# A minibinder against a bacterial VapC toxin

The binder covers several helices and two loop segments on a bacterial VapC family toxin from a type II toxin-antitoxin system. This surface mixes hydrophobic side chains, charged groups and exposed backbone. All structures and binding effects here are predictions, not experimental results.

Target sequence: MGMNIVLDTNAVLYFLAGRLVDPLPLADYYISVITEIELLSYPLLNKDEETEIIAFLNDVTVLDLTKDVKKSAIYFRRHYRLKLPDALIVATAYSLKATLFTNDIKLLNIAELQVQGLVLKVES

Starting binder, 65 residues in two helices: NNEEEELELILAEWRAERDALLEALFEEFAEGDLSDEDFREFEREVEEAFARLNEEYEAILRARQ

Folding the sequences together gives this model.
């Protein structure tokens, strides 16, 4: 079985913008349905950006919210004082027993989950 | 420039409103013991709410071009 990785919304944006120093490792990639909705709801997406997002969405597995995800999100939201989008993403990764890729300091400190930061290119 | 600063402020307001919409929808959803069909309904409600908000902000942004 390969590695399972959940990307948070900013991690997806960094990847699409070419800001990652290293290529993403070989793995099965997942995002929450909330991330999908956030990506497609950004105002003034031009056609090239939308095409790039759609191509990315075809390469990952989008996970629906479930009863287990809801219960976990309530826990993580309260215990770590997370904003709801973050709590839902964390809960998705926890439910899947996946590694979460994120640069958010609050998420990197979650003890119940494997969490890993992304190295970004220097933007001067 | 003033146009870039104004755009960033409008987008920051959009993000705040989007997050508030998700919070409001989830609070009602979080109180229930819901079926799998209810979770899909929640996702649809979020998608619809975000689409309406997107239309509102696209109109604001276009009016300033």
């Amino acid at each position: 079985m390969g590695m399972n990785i959940v990307l948070d919304t900013n991690a997806v944006l960094y990847f699409l913008a070419g800001r990652l120093v290293d290529p993403l490792p070989l793995a099965d990639y997942y995002i929450s349905v909330i991330t999908e909705i956030e990506l497609l709801s950004y105002p003034l997406l031009n056609k090239d950006e939308e095409t790039e997002i759609i191509a990315f969405l075809n390469d990952v597995t989008v996970l629906d919210l479930t009863k287990d995800v809801k219960k976990s999100a309530i826990y993580f939201r309260r215990h770590y004082r997370l904003k709801l989008p973050d709590a839902l993403i964390v809960a998705t990764a926890y439910s899947l027993k996946a590694t979460l890729f994120t640069n958010d300091i609050k998420l990197l400190n979650i003890a119940e989950l494997q969490v890993q930061g992304l190295v970004l290119k220097v933007e001067s | 420039n003033n146009e870039e600063e104004e755009l960033e402020l409008i987008l920051a307001e959009w993000r705040a409103e989007r997050d508030a919409l998700l919070e409001a929808l989830f609070e009602e959803f979080a109180e229930g013991d819901l079926s799998d069909e209810d979770f899909r309904e929640f996702e649809r409600e979020v998608e619809e709410a975000f689409a309406r908000l997107n239309e509102e902000y696209e109109a604001i942004l276009r009016a300033r071009q």

## The target's P43 and L65 loops

The first design is W14N/F42I/E58P. Binder W14 rests on target Y42 and P43, and binder F42 on target L65. Binder E58 touches target P43 and hydrogen-bonds to the L44 backbone. The predicted verdict is a large loss, with no reliable binding pose. Lost aromatic packing or a proline within helix 2 could be responsible.

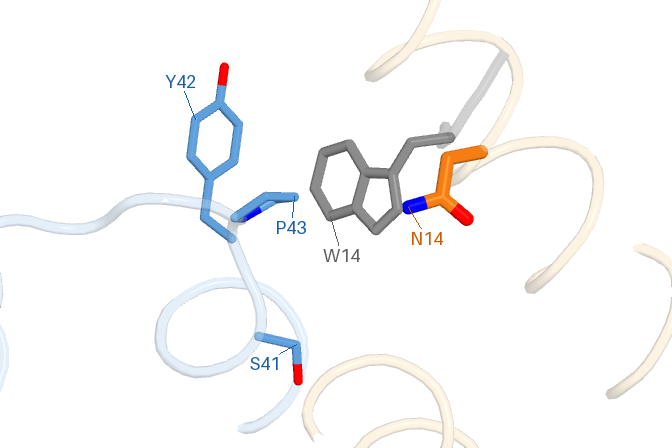
W14N overlaid on the earlier pose near target S41, Y42 and P43, with the old side chain gray, the new orange and target residues blue. In every panel, a dashed line is a polar contact in that particular model; some don't hold up in repeat predictions, and the text doesn't count them.

F39H replaces a ring lying against target L65, T66, K67 and K70. By the model's reckoning, it binds about as well as the working design and is not kept. Histidine contacts target D64, L65 and T66, while binder F26 picks up target K70, perhaps compensating.

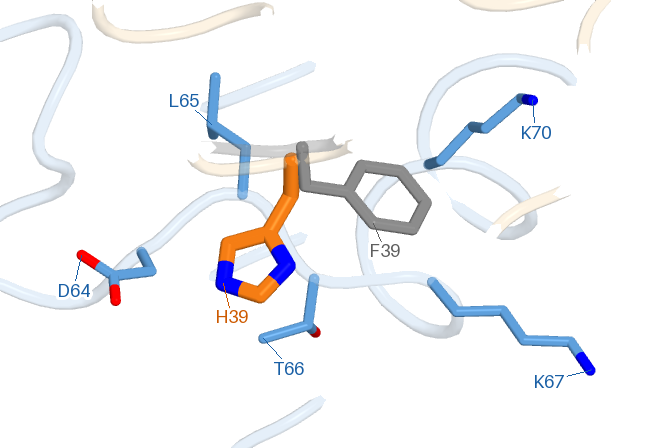
F39H beside target D64 through K67 and K70.

F29R/F42M/E47M changes binder F29, which touches target K70 and bonds to it through its own backbone, F42 on target L65, and E47, which grazes target I37. The predicted effect is unfavorable. The model cannot place this binder reliably, and no single mutation can be blamed.

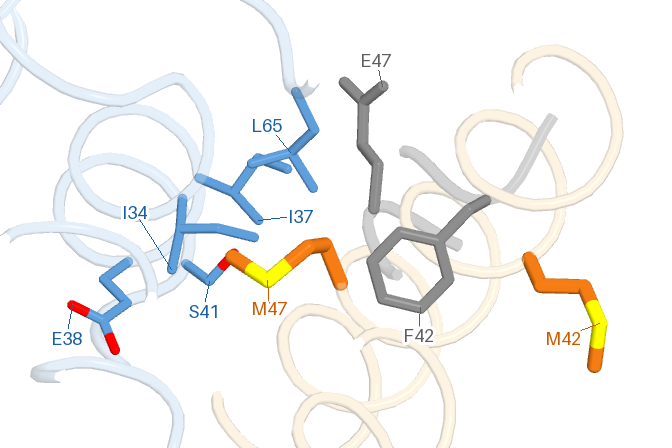
F42M and E47M overlaid on the earlier pose near target I37 and L65.

F42D alone puts a carboxylate where the ring meets target L65. Carrying it, the binder is predicted to interact far more weakly than the working design, and its placement is uncertain. A charge probably suits this hydrophobic contact poorly.

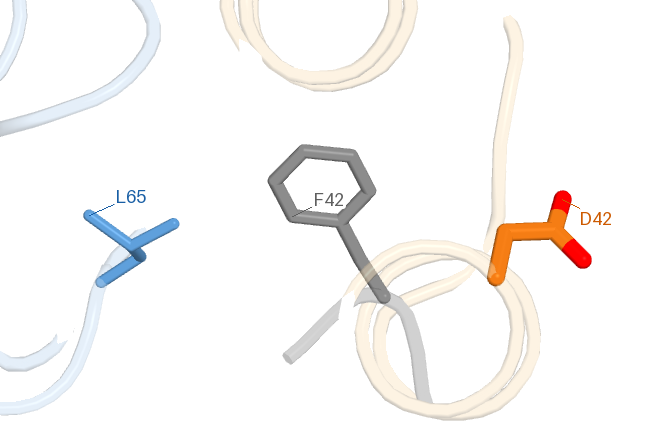
F42D overlaid on the earlier pose beside target L65.

## Helix 1 at target K70

F29M puts a flexible chain in place of the ring on target K70. Predicted affinity stands below that of the working design. No dependable pose emerges to explain why.

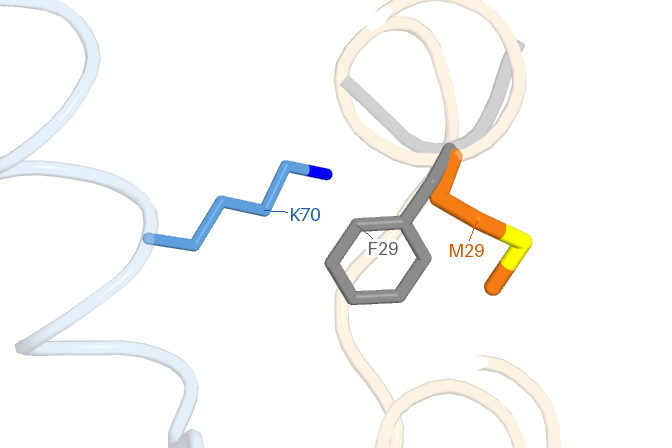
F29M overlaid on the earlier pose beside target K70.

F29V replaces the same ring with a short, branched side chain. The computed verdict is a gain, and this becomes the working design. Valine only brushes target K70, while binder D19 gains contact with target P85. Since methionine fares worse, compactness may help the helix settle, though the contacts do not establish this.

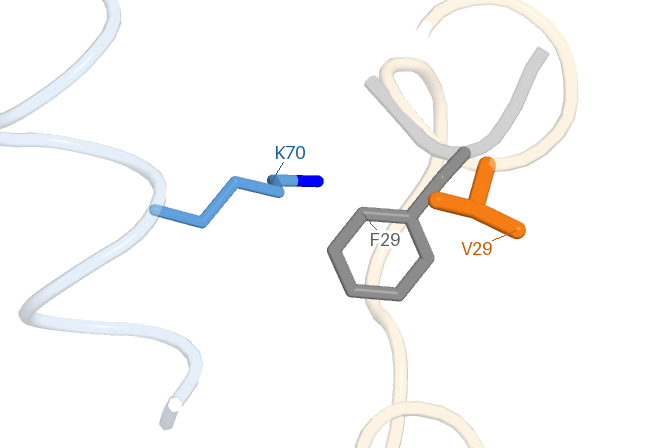
F29V beside target K70.

## Along helix 2

E58R changes the glutamate that touches target P43 and L44 and bonds to the L44 backbone. The model rates it a stronger binder than the working design, and it is kept. Arginine hydrogen-bonds to the backbone of target P43 and L45, plausibly because its donor groups suit exposed carbonyls. Elsewhere, binder L11 reaches target L44, and binder R40 forms a salt bridge with target D64.

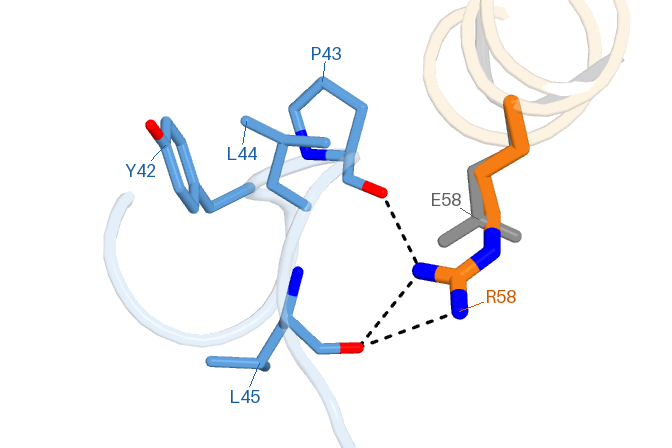
E58R beside target Y42 through L45.

F39L/E43T/N54Q spans much of the helix. Binder F39 lies on target L65 through K67 and K70. Binder E43 touches target V33, bonds to the L65 backbone and sits against the like-charged D64, while binder N54 bonds to the target S41 backbone. The predicted effect is favorable, and all three carry forward.

Leucine keeps the ring's partners, threonine retains only target V33, and glutamine bonds to the backbone of target L40 and Y42. Binder D36 gains target T66 and K67, while binder R40 loses its salt bridge. Reduced repulsion and glutamine's longer reach may both contribute.

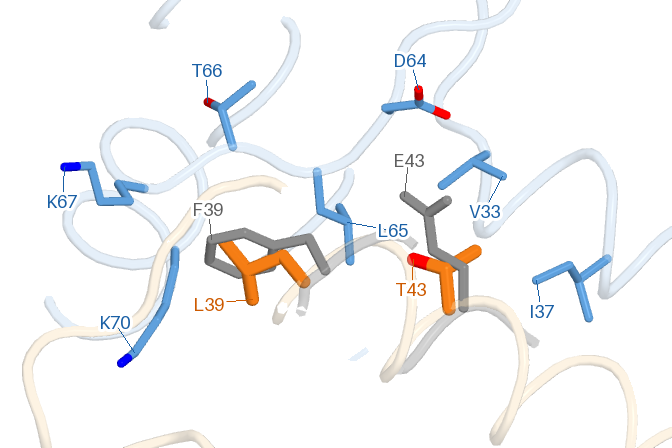
F39L and E43T near target V33, D64 through K67 and K70.

E47R reverses the charge of a residue now resting on target I37. The modelled interaction roughly matches that of the working design, so glutamate stays. Arginine keeps that contact and adds a salt bridge to target E36, which may be too exposed to add much.

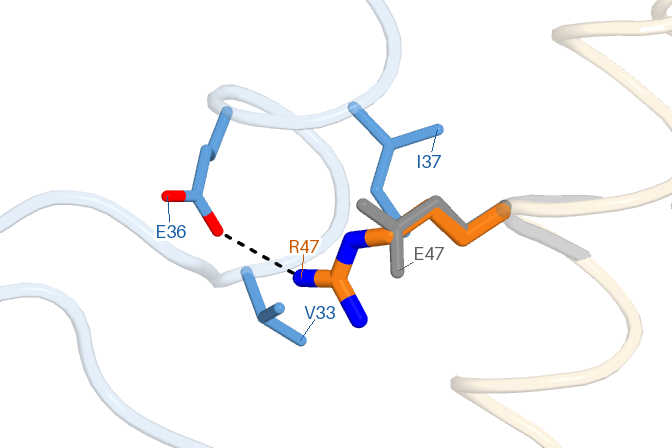
E47R near target V33, E36 and I37.

## The binder's connecting loop and flanking helices

W14R/E31M/L34D changes the tryptophan on target Y42 and P43, plus two binder loop residues: E31 grazes target K70, and L34 grazes target K67 and K70. Predicted affinity falls far below that of the working design. Aspartate forms a salt bridge with target K70, but neither arginine nor methionine holds a contact, and binder L7, A30 and Q54 each lose an interaction. The new ion pair apparently cannot offset these losses.

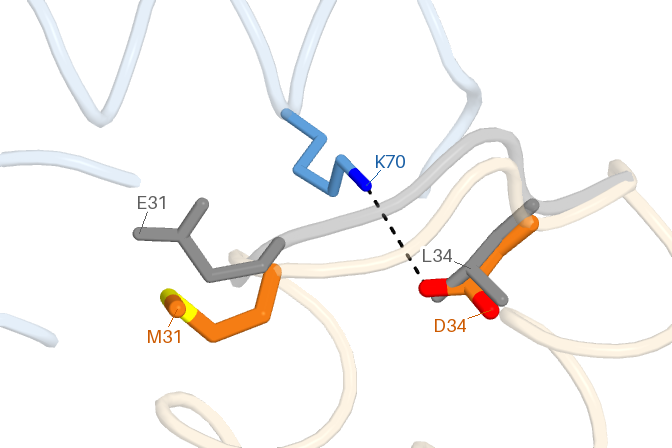
L34D and E31M near target K70.

E23M replaces a glutamate that forms a salt bridge with target R77 and leans on target L84. The model's verdict is a large loss. Methionine finds no lasting partner, the binder shifts, and its L39 leaves target K70. The salt bridge probably helps hold the binder in position.

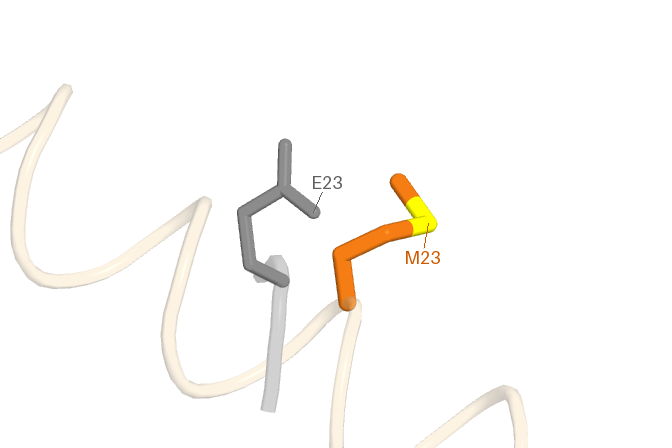
E23M, with the earlier binder overlaid on the new pose and no target residue close enough to draw.

W14Y/T43E/Q54G alters the tryptophan on target Y42 and P43, the threonine on target V33, and the glutamine bonded to target L40 and Y42. By the model's estimate it binds about as well as the working design, which stays unchanged. Tyrosine retains target P43, while glycine loses the hydrogen bonds. Glutamate regains the target L65 backbone and binder R40 again pairs with target D64, so gains and losses may cancel.

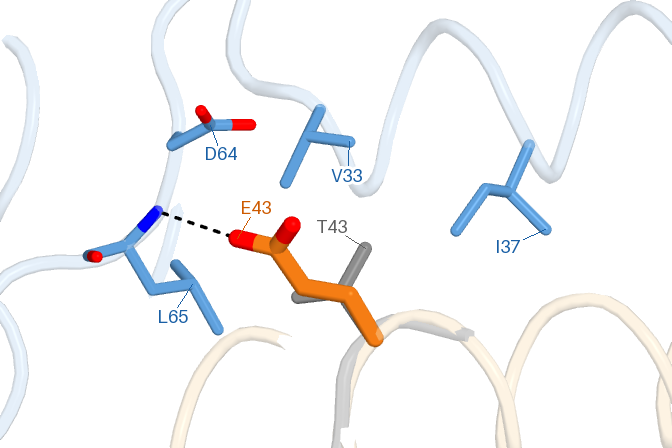
T43E near target V33, I37, D64 and L65.

E23A trims the glutamate on target R77 and L84 to a methyl group. The computed effect is strongly unfavorable, leaving no trustworthy pose. This again suggests a need for the salt bridge.

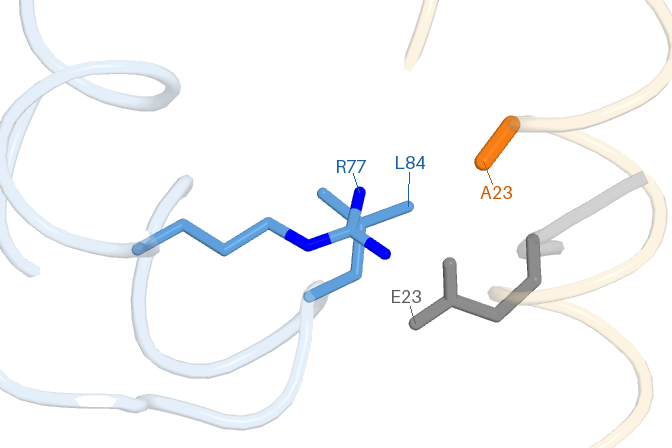
E23A overlaid on the earlier pose near target R77 and L84.

## Around target I37 and S41

L34A/F50Y/R52A changes a leucine grazing target K67 and K70, a ring on target I37 and S41, and an arginine with no lasting target contact. With these mutations, the binder is predicted to interact more strongly than the working design, and all are adopted. Their contacts are essentially unchanged and do not explain the gain.

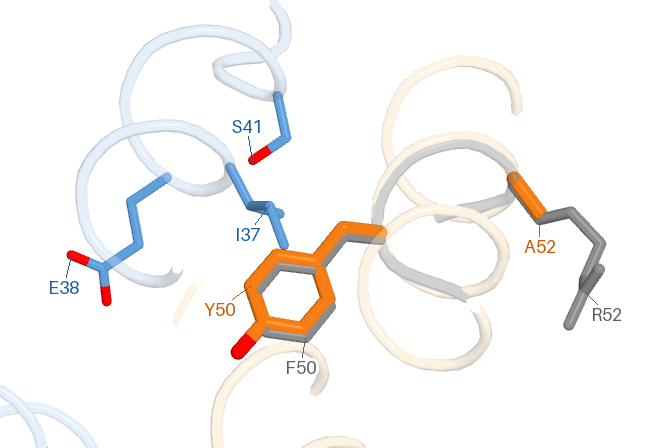
F50Y and R52A, shown with target I37, E38 and S41.

L7A/A30K/Y50I alters binder L7 on target L44, binder A30, whose backbone bonds to target K70, and the tyrosine on target I37 and S41. Expected affinity stands far below that of the working design. The pose is unresolved, but reduced packing at binder positions 7 and 50 is a plausible cause.

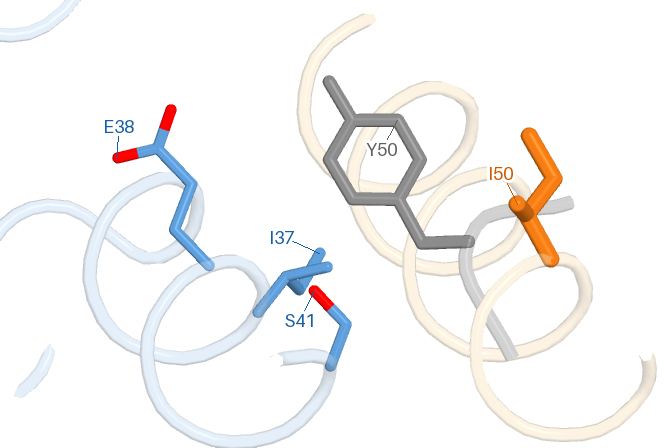
Y50I overlaid on the earlier pose near target I37, E38 and S41.

E47D/Q54N/Y57F changes the glutamate on target I37, the glutamine bonded to target L40 and Y42, and a tyrosine on target P43. The predicted verdict is a loss. Aspartate and phenylalanine keep their predecessors' contacts, whereas asparagine touches target S41 and P43 without the backbone bonds. Its shorter reach may matter, although glycine is tolerated here alongside different mutations.

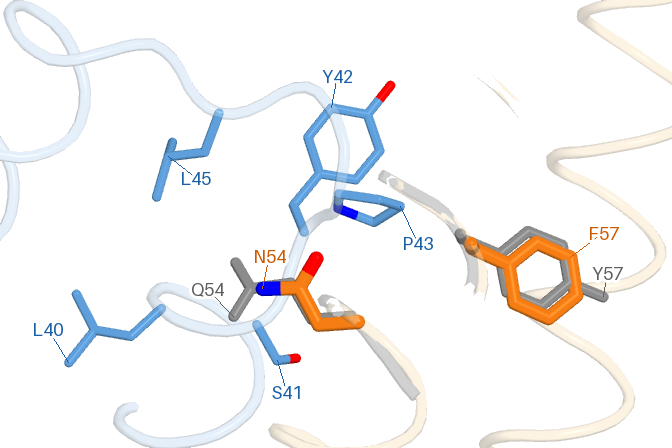
Q54N and Y57F near target L40 through P43 and L45.

## Around target R77 and L84

E23Q swaps the carboxylate facing target R77 and L84 for an amide. The model reckons this a far weaker binder than the working design and finds no convincing pose. Glutamine preserves size and polarity, so the missing charge is the likeliest cause.

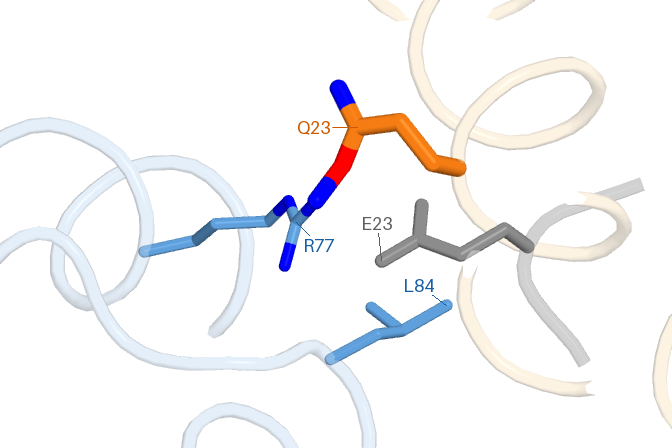
E23Q near target R77 and L84.

E23Q/F26Y/L39Q combines that swap with changes to binder F26, on target K70, I74 and L84, and binder L39, on target L65 through K67 and K70. The predicted effect is strongly unfavorable, again without a reliable pose. E23Q alone does great damage, so the other two cannot be judged.

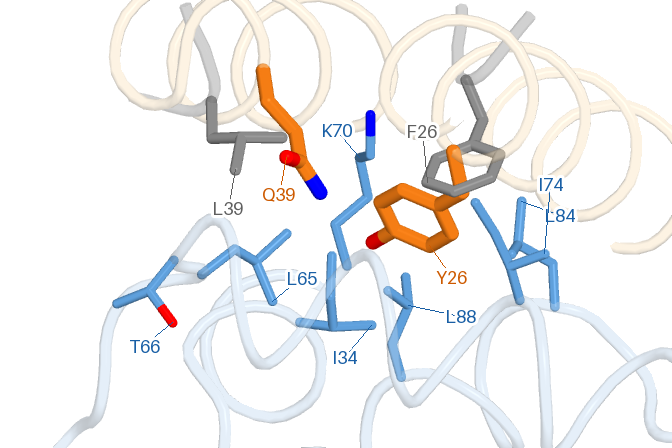
F26Y and L39Q overlaid on the earlier pose near target L65, K70, I74 and L84.

## The whole interface

The best design carries F29V/L34A/F39L/E43T/F50Y/R52A/N54Q/E58R. It is predicted to bind far better than the start, with a confidently modelled interface.

Final sequence: NNEEEELELILAEWRAERDALLEALFEEVAEGDASDEDLREFTREVEEAYAALQEEYRAILRARQ

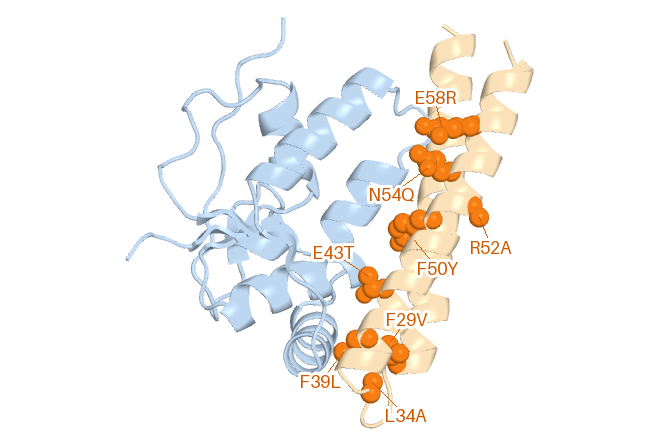
The final complex, with the target pale blue, the binder pale orange and mutated side chains as orange spheres.

The predictions most clearly favor glutamate at binder position 23, opposite target R77. Single mutations also support compact valine at 29, phenylalanine at 42 against target L65, and arginine at 58 bonding to the backbone of the target's P43 loop.

Combined mutations suggest, less firmly, aromatic rings at binder positions 14 and 50, leucine at 39, a small neutral residue at 43, and glutamine at 54 to reach the target backbone. The predictions argue against neutralizing binder position 23, putting aspartate at 42 or methionine at 29, and giving up established packing for a new salt bridge.